A tryptophan lies near one end of a broad face of β-strands, in a site that mixes aromatic and aliphatic side chains with histidines and a few charged groups. The face belongs to the target, S-adenosylmethionine decarboxylase from Actinoplanes, and an 80-residue minibinder lays its second and third helices across it.

Target sequence: MTRRGHQPSDGEFIFGLELVMDIDGCAPDVISDPGALRRYIAGLVEHIKMKPFGETWLHHFGHASAVAAGFTAFQAIETSSIIVHVSEGLDRVHINVFSCMPFDTGLAMDYSETFFGGSDTTFSILAR

Starting binder sequence: SIRDELAEEAEELIEELEEAMEEYGANSEEYQSMLSFAQSELELLKNIPDDEDNEWLARSLFNTIEMIVSMVIEEIEAES

Predicted starting complex, target first:
Amino acid sequence: MTRRGHQPSDGEFIFGLELVMDIDGCAPDVISDPGALRRYIAGLVEHIKMKPFGETWLHHFGHASAVAAGFTAFQAIETSSIIVHVSEGLDRVHINVFSCMPFDTGLAMDYSETFFGGSDTTFSILAR
Amino acid sequence: SIRDELAEEAEELIEELEEAMEEYGANSEEYQSMLSFAQSELELLKNIPDDEDNEWLARSLFNTIEMIVSMVIEEIEAES
Repeated sequence: MTRRGHQPSDGEFIFGLELVMDIDGCAPDVISDPGALRRYIAGLVEHIKMKPFGETWLHHFGHASAVAAGFTAFQAIETSSIIVHVSEGLDRVHINVFSCMPFDTGLAMDYSETFFGGSDTTFSILAR
Repeated sequence: SIRDELAEEAEELIEELEEAMEEYGANSEEYQSMLSFAQSELELLKNIPDDEDNEWLARSLFNTIEMIVSMVIEEIEAES
């Protein structure tokens, strides 16, 4: 497991955050399972102590490239949003967590990496 | 630049989403929330550093916008 990325400097005045991460080496059986993706989102929402708004949307997109094909899940949260996109051909998950309020990004990354069984993470934490 | 080109493409995708939502009368709270998120992501994309170290981030944010747009349009069409 390796993790590389950037985050805001200590001492910055931050109300909101966006976590953008790519996880490589994900378990194929997990990322291709729509039920698992729904459970992932529910678990993430609980771990970062957010409240979901509306239903989780889940669609499988067959792009022109089989490498880019995979499920996408979206969950609105009060003042926040989660999107997860799977690239089945790469065993990769793209995760975007946006919140107008601070959340534990370390916990979010730990949970996500554990859930998907990934080997390498690239991330950025952006002040919003 | 790559960031600026992706931002232009993302803006066009969001316009396509807005047009589809208007054409089909698709104005639910969930659709509006997803549109608002895509618009917020476009604002972020326009403001990240425009350098080689952040090209992956620019592509990741663009991909997020593209997926939001595709997902909502597909949902709208399935409901029509």

Every structure and outcome here is a prediction, with no measured affinity behind it. Each variant is made from, and compared with, the best design so far, called the parent sequence.

## Lysine at 60

What does S60→K do in the binder's third helix? The modelled interaction gets much weaker. Serine only grazes target V20 and D22, whereas lysine presses against D22 and H94 and forms a salt bridge with D22. It also comes near the positive target R92, and binder W56 loses contact with target V20. Crowding and repulsion probably outweigh the new bridge.

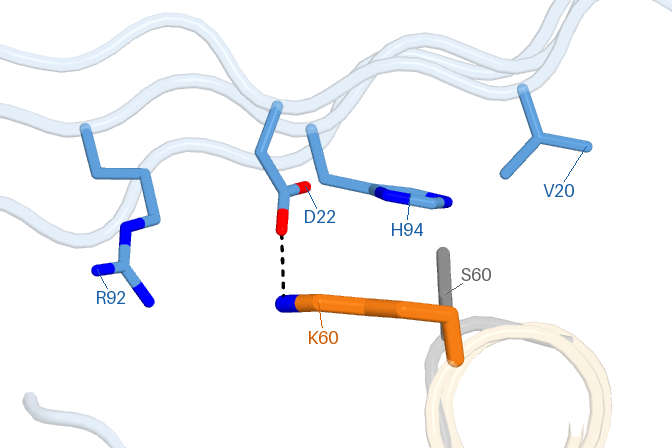
S60→K, with the old side chain in gray, the new one in orange, and target V20, D22, R92 and H94 in blue. Here and below, any dashes link polar atoms that lie close in one sampled model; the text counts only contacts that most of the models share.

## Tyrosine at 37, isoleucine at 44

How do F37→Y and L44→I fare together in the second helix? The variant ranks lower. Tyrosine gains a hydrogen bond to target N96 but gives up phenylalanine's contact with I83. Isoleucine still meets target R128, but neither it nor binder L57 reaches target L126. Lost hydrophobic packing is a plausible cause, though either change could be responsible.

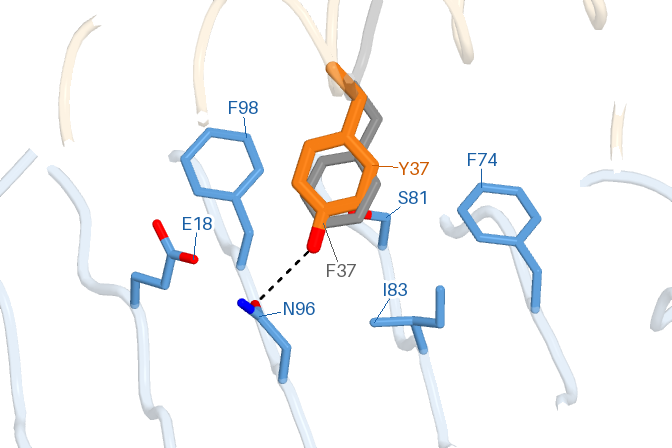
F37→Y among target E18, F74, S81, I83, N96 and F98.

## Aspartate at 74

Does shortening an acid with E74→D matter? The ranking stays about the same. Both side chains, late in the third helix, only skim target H59 and F61, so the change keeps the charge and has little to disturb.

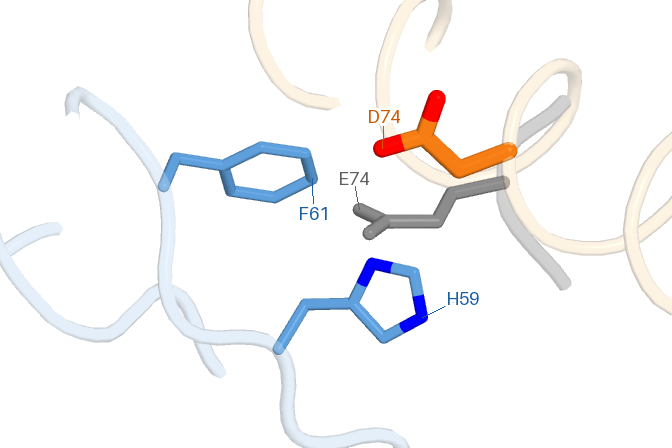
E74→D beside target H59 and F61.

## Glycine at 70

What happens when S70→G removes a side chain? The predicted effect is neutral, and the change is not kept. Serine rests against target F61, which glycine hardly reaches. Binder E74 picks up a contact with that ring, perhaps making up the difference.

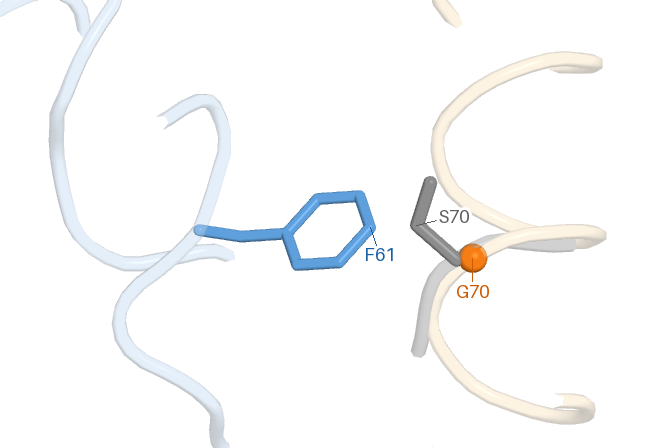
S70→G next to target F61.

## Tyrosine at 71

How does the third helix respond to M71→Y? The variant ranks far lower. Methionine fits among target H59, F61, T72 and F74, and a rigid ring may be too bulky for that space. This remains a guess, since the variant cannot be placed reliably on the target.

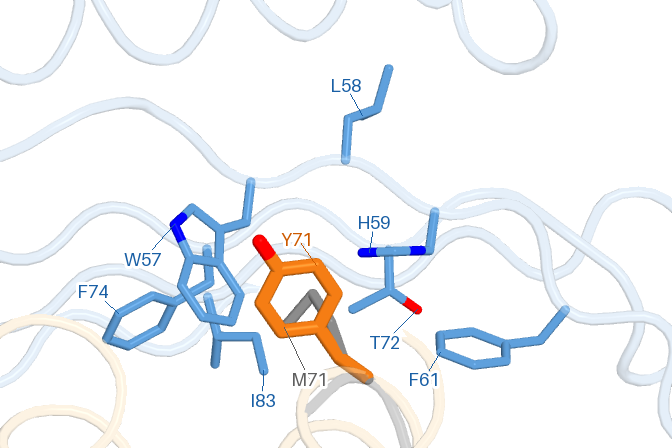
M71→Y laid onto the earlier design's pose, with target W57, H59, F61, T72 and F74.

## Glutamine at 61

What comes of making a third-helix position polar with L61→Q? The predicted effect is strongly negative. Leucine sits just at the edge of contact with target E18, V20 and N96. Glutamine hydrogen bonds to N96, while binder W56 comes away from target V20. One new bond may not repay the cost of taking an amide out of water.

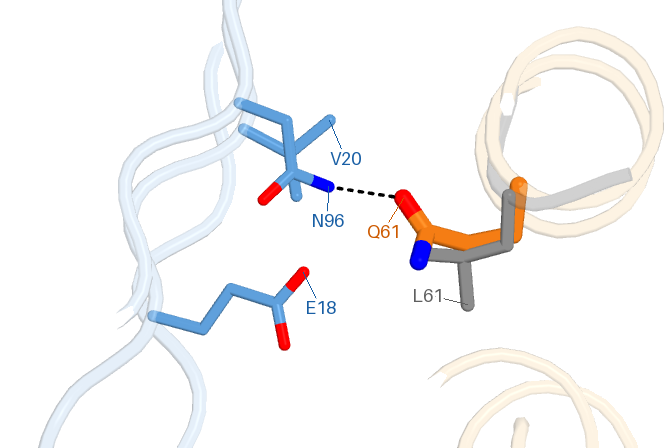
L61→Q facing target E18, V20 and N96.

## Phenylalanine at 61, glycine at 63

And L61→F combined with N63→G? The modelled interaction becomes far weaker. Neither original residue makes much contact, with binder N63 only brushing target H85 and H94, and the variant yields no trustworthy arrangement to inspect. The ring could crowd its neighbours or glycine could loosen the helix, but the contacts do not settle it.

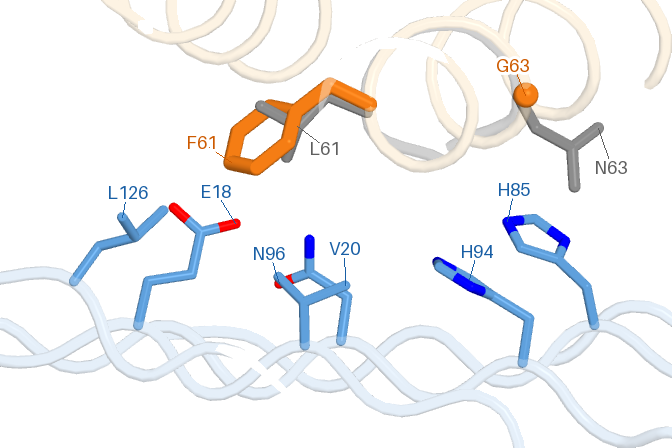
L61→F and N63→G with target E18, V20, H85, H94, N96 and L126.

## Alanines at 44 and 60

What do L44→A and S60→A do, one on each contacting helix? The variant ranks higher and becomes the parent sequence. A44 gives up leucine's packing against target L126 and R128, while A60 lies lightly by target V20 and H94. Binder W56 trades target S124 for M21 and D22, hydrogen bonding to the latter. The alanines may let the helices settle differently, but neither can be credited alone.

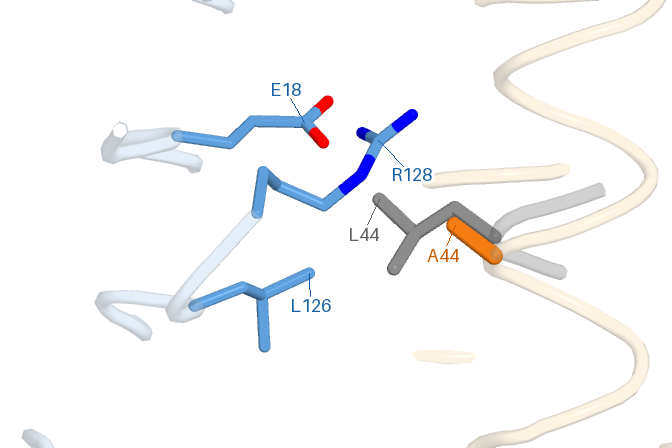
L44→A near target E18, L126 and R128.

## Glutamate at 56

What follows when W56→E puts an acid early in the third helix? The ranking falls steeply. Tryptophan covers target V20, M21, D22, T122 and F123 and donates a hydrogen bond to D22. Glutamate exchanges all of that for a salt bridge with target R4, apparently a poor substitute for a broad ring lying across the strands.

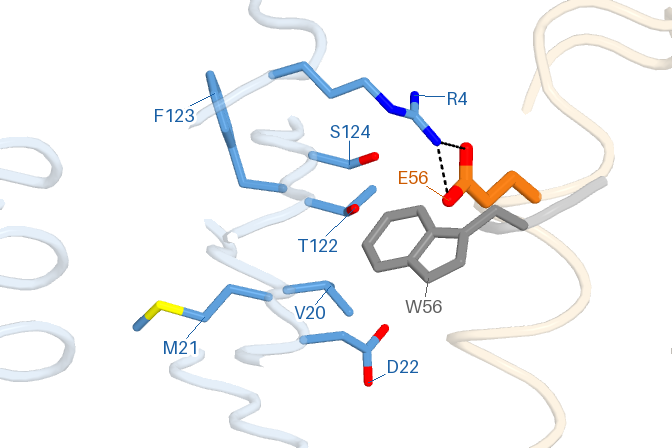
W56→E with target R4, V20, M21, D22, T122 and F123.

## Serine at 71

How does M71→S compare with the parent sequence? The modelled interaction gets stronger, and the change is carried forward. Serine lets go of target H59 and F74 but stays against W57, F61 and T72, adding a hydrogen bond to T72. Along the second helix, binder S33, F37 and A44 gain contacts with target F74, N96 and R128, respectively. A small hydroxyl side chain seems to allow a closer fit.

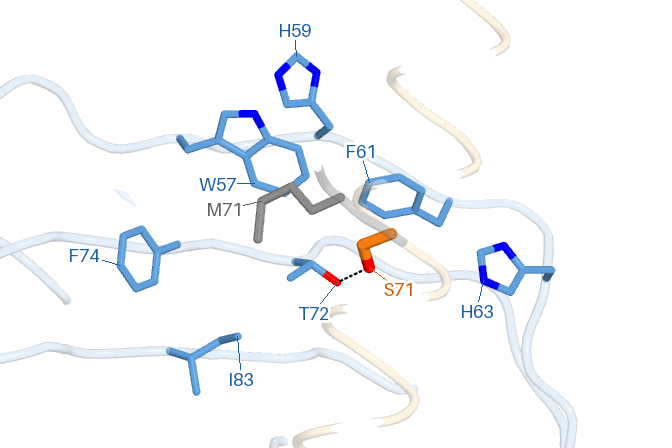
M71→S among target W57, H59, F61, T72 and F74.

## Tyrosine at 68

What is the effect of I68→Y, midway along the third helix? It is predicted to be sharply negative. Isoleucine makes a compact hydrophobic contact with target I83. Tyrosine is longer and has a polar tip, so it may not fit, although no dependable model of this complex emerges to confirm that.

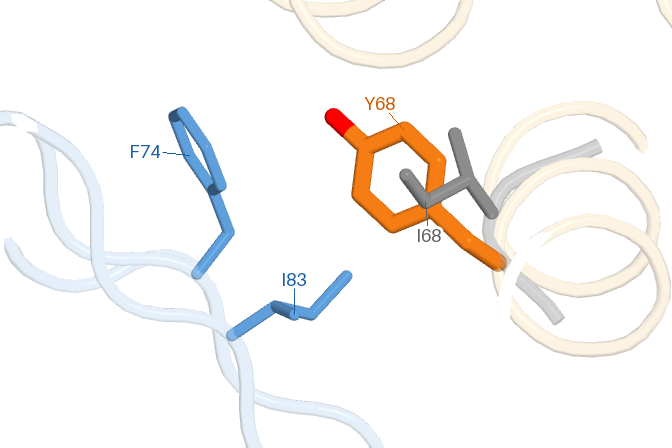
I68→Y laid onto the earlier design's pose, beside target F74 and I83.

## Glycine at 70, revisited

What does S70→G do now that the binder carries A44, A60 and S71? This time the variant ranks higher, and glycine joins the parent sequence. The serine it replaces leans on target H63. Glycine only grazes target F61, but binder M67 now packs against that ring. The helix may have more room to settle, and the contrast with the earlier result suggests that a change's value depends on its surroundings.

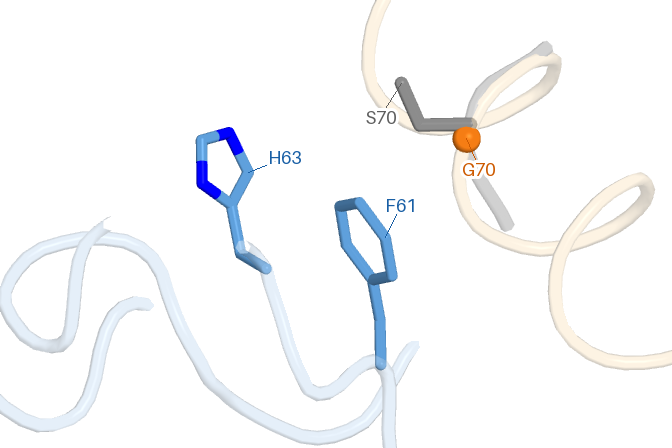
S70→G beside target F61 and H63.

## Lysine at 41

What does reversing a second-helix charge with E41→K bring? A much weaker modelled interaction. Glutamate sits near the like-charged target E18, but it also hydrogen bonds to target N96 and forms a salt bridge with R128. The variant's placement is too uncertain to read. Lysine would presumably turn that bridge into repulsion, outweighing any attraction to E18.

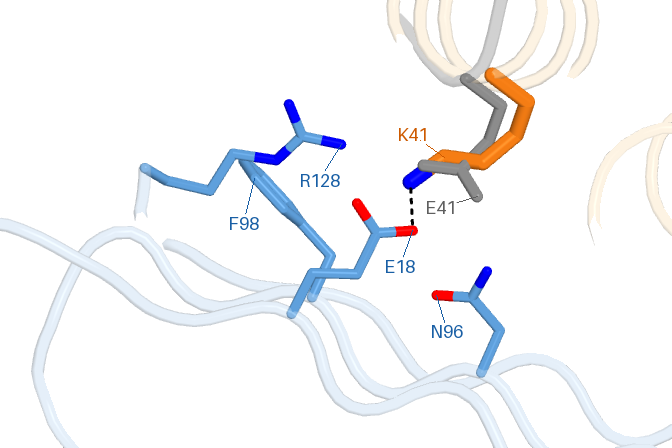
E41→K with target E18, N96, F98 and R128.

## Histidine at 37

How does a smaller, polar ring fare in F37→H? The variant ranks about level, so phenylalanine stays. Histidine keeps target S81 and I83, swaps F98 for F74, and hydrogen bonds to S81 and N96. Elsewhere, binder A44 leaves target R128 and binder A60 loses its backbone bond to target H94, which binder N63 now bonds to. Gains and losses appear to cancel.

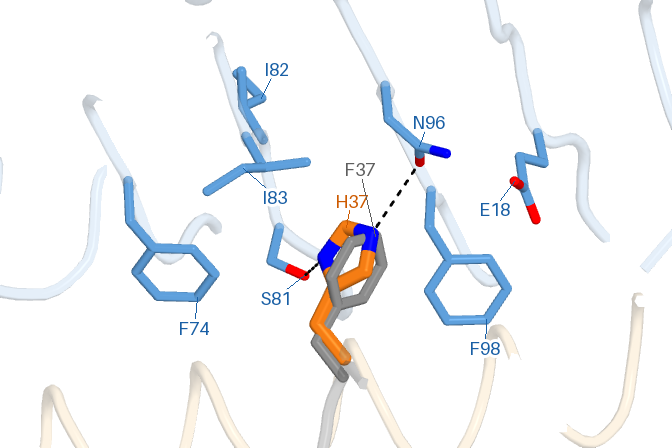
F37→H among target F74, S81, I83, N96 and F98.

## Serine at 72

Does V72→S make a difference? Yes, the predicted effect is negative. Valine and serine alike scarcely reach target W57, so the contacts offer no explanation. Valine might contribute to the binder's own packing.

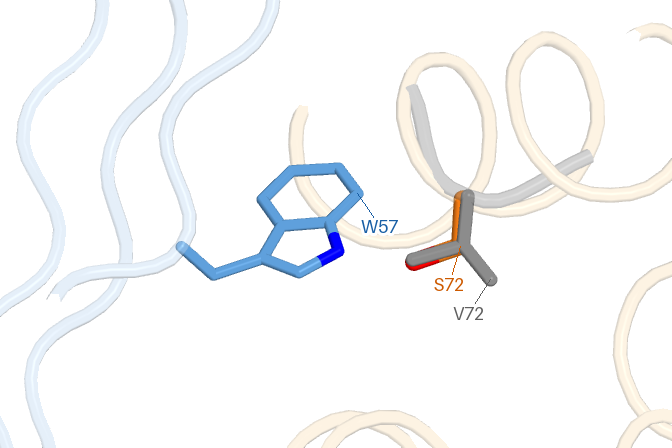
V72→S near target W57.

## Lysine at 60, aspartate at 74

Where does the pairing of A60→K and E74→D land? It ranks below the parent sequence. Lysine again bridges to target D22, but alanine's backbone bond to target H94 goes, as does binder W56's hold on D22. Aspartate stays against target F61 yet lacks the bond that E74 by now makes to the backbone of target G62. Both changes could contribute, since the earlier neutral E74→D had no such bond to lose.

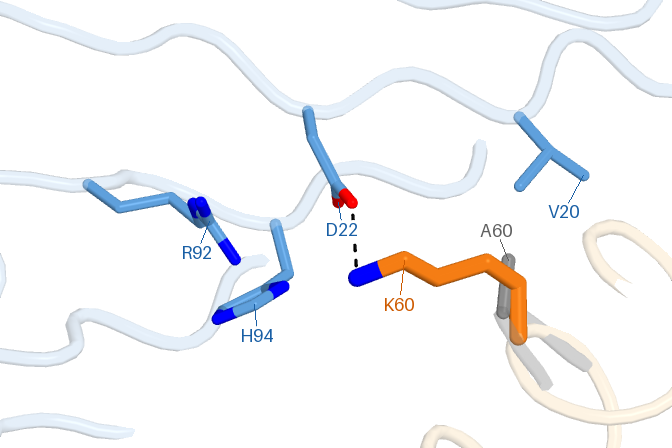
A60→K with target V20, D22, R92 and H94.

## Lysine at 74

What about E74→K by itself? The modelled interaction gets weaker. Lysine still lies against target F61, but the hydrogen bond moves from the backbone of target G62 to that of H60. Glutamate accepts hydrogen bonds whereas lysine donates them, and this edge of the site may be better served by an acceptor.

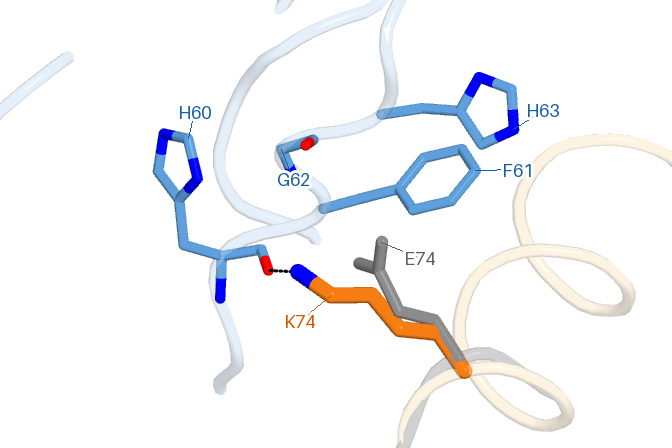
E74→K beside target H60, F61, G62 and H63.

## Valine at 57, histidine at 66

How do L57→V and E66→H play out in the third helix? The ranking hardly moves, and neither is kept. Valine preserves leucine's contacts with target S124 and L126. Binder E66 is only marginally near target H63, and its replacement finds no lasting partner. Binder W56 loses its bond to target D22, possibly offset by new contacts such as binder I48 against target L126.

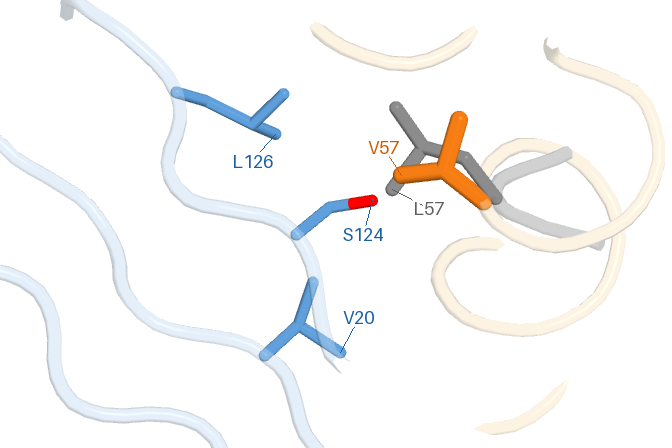
L57→V facing target V20, S124 and L126.

## Leucines at 71 and 72

What results from S71→L together with V72→L? The predicted effect is large and negative. L71 touches target H59, F61, T72 and F74, much as methionine did, and cannot make serine's hydrogen bond. L72 reaches target W57. The contacts that binder S33, F37 and A44 gained with S71 all vanish, which suggests that bulk props the binder away, though the two changes are not separated here.

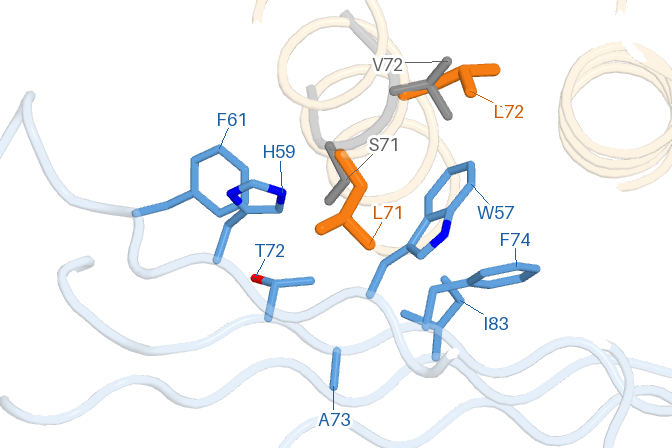
S71→L and V72→L, with the old binder laid onto the new pose, among target W57, H59, F61, T72 and F74.

## The resulting design

Which design ranks highest overall? It is the one carrying L44→A, S60→A, S70→G and M71→S. It ranks far above the starting binder, and its interface is predicted with confidence.

Final binder sequence: SIRDELAEEAEELIEELEEAMEEYGANSEEYQSMLSFAQSELEALKNIPDDEDNEWLARALFNTIEMIVGSVIEEIEAES

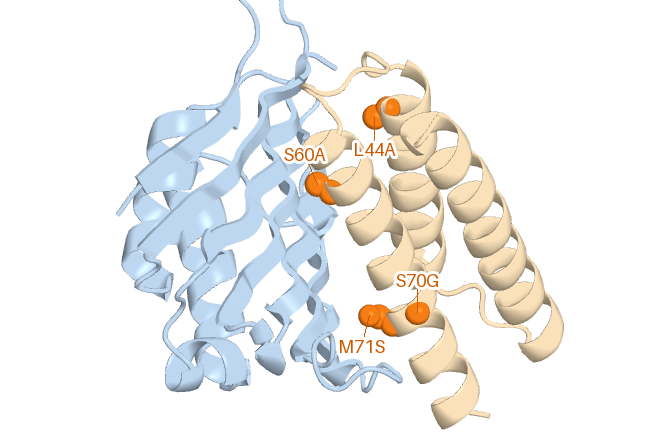
The whole final complex, with the target in pale blue, the binder in pale orange, and side chains that differ from the start as orange spheres.

What does this target want from a binder? The predictions favor broad or hydrophobic side chains over the strands: binder W56 on target V20, D22, T122 and F123, binder F37 and I68 on target I83, and binder L57 on target L126. Histidine is tolerated at 37, as is valine at 57 alongside E66→H. Binder Y31, M34 and M67 cover the aromatic patch of target W57, F74 and F61, though no variant tests them.

Around this packing, the predictions favor well-placed polar groups and small residues. Binder E41 pairs with target R128 and N96, binder S71 with target T72, and binder E74 with the backbone of target G62. Alanines at binder 44 and 60 help as a pair, and glycine at 70 helps once they and S71 are present.

The lower-ranking variants suggest what to avoid in the binder: lysine at 41, 60 or 74, tyrosine at 68 or 71, paired leucines at 71 and 72, and swapping W56, L61 or V72 for a polar residue. In these models, a new salt bridge or hydrogen bond often fails to pay for the packing it displaces.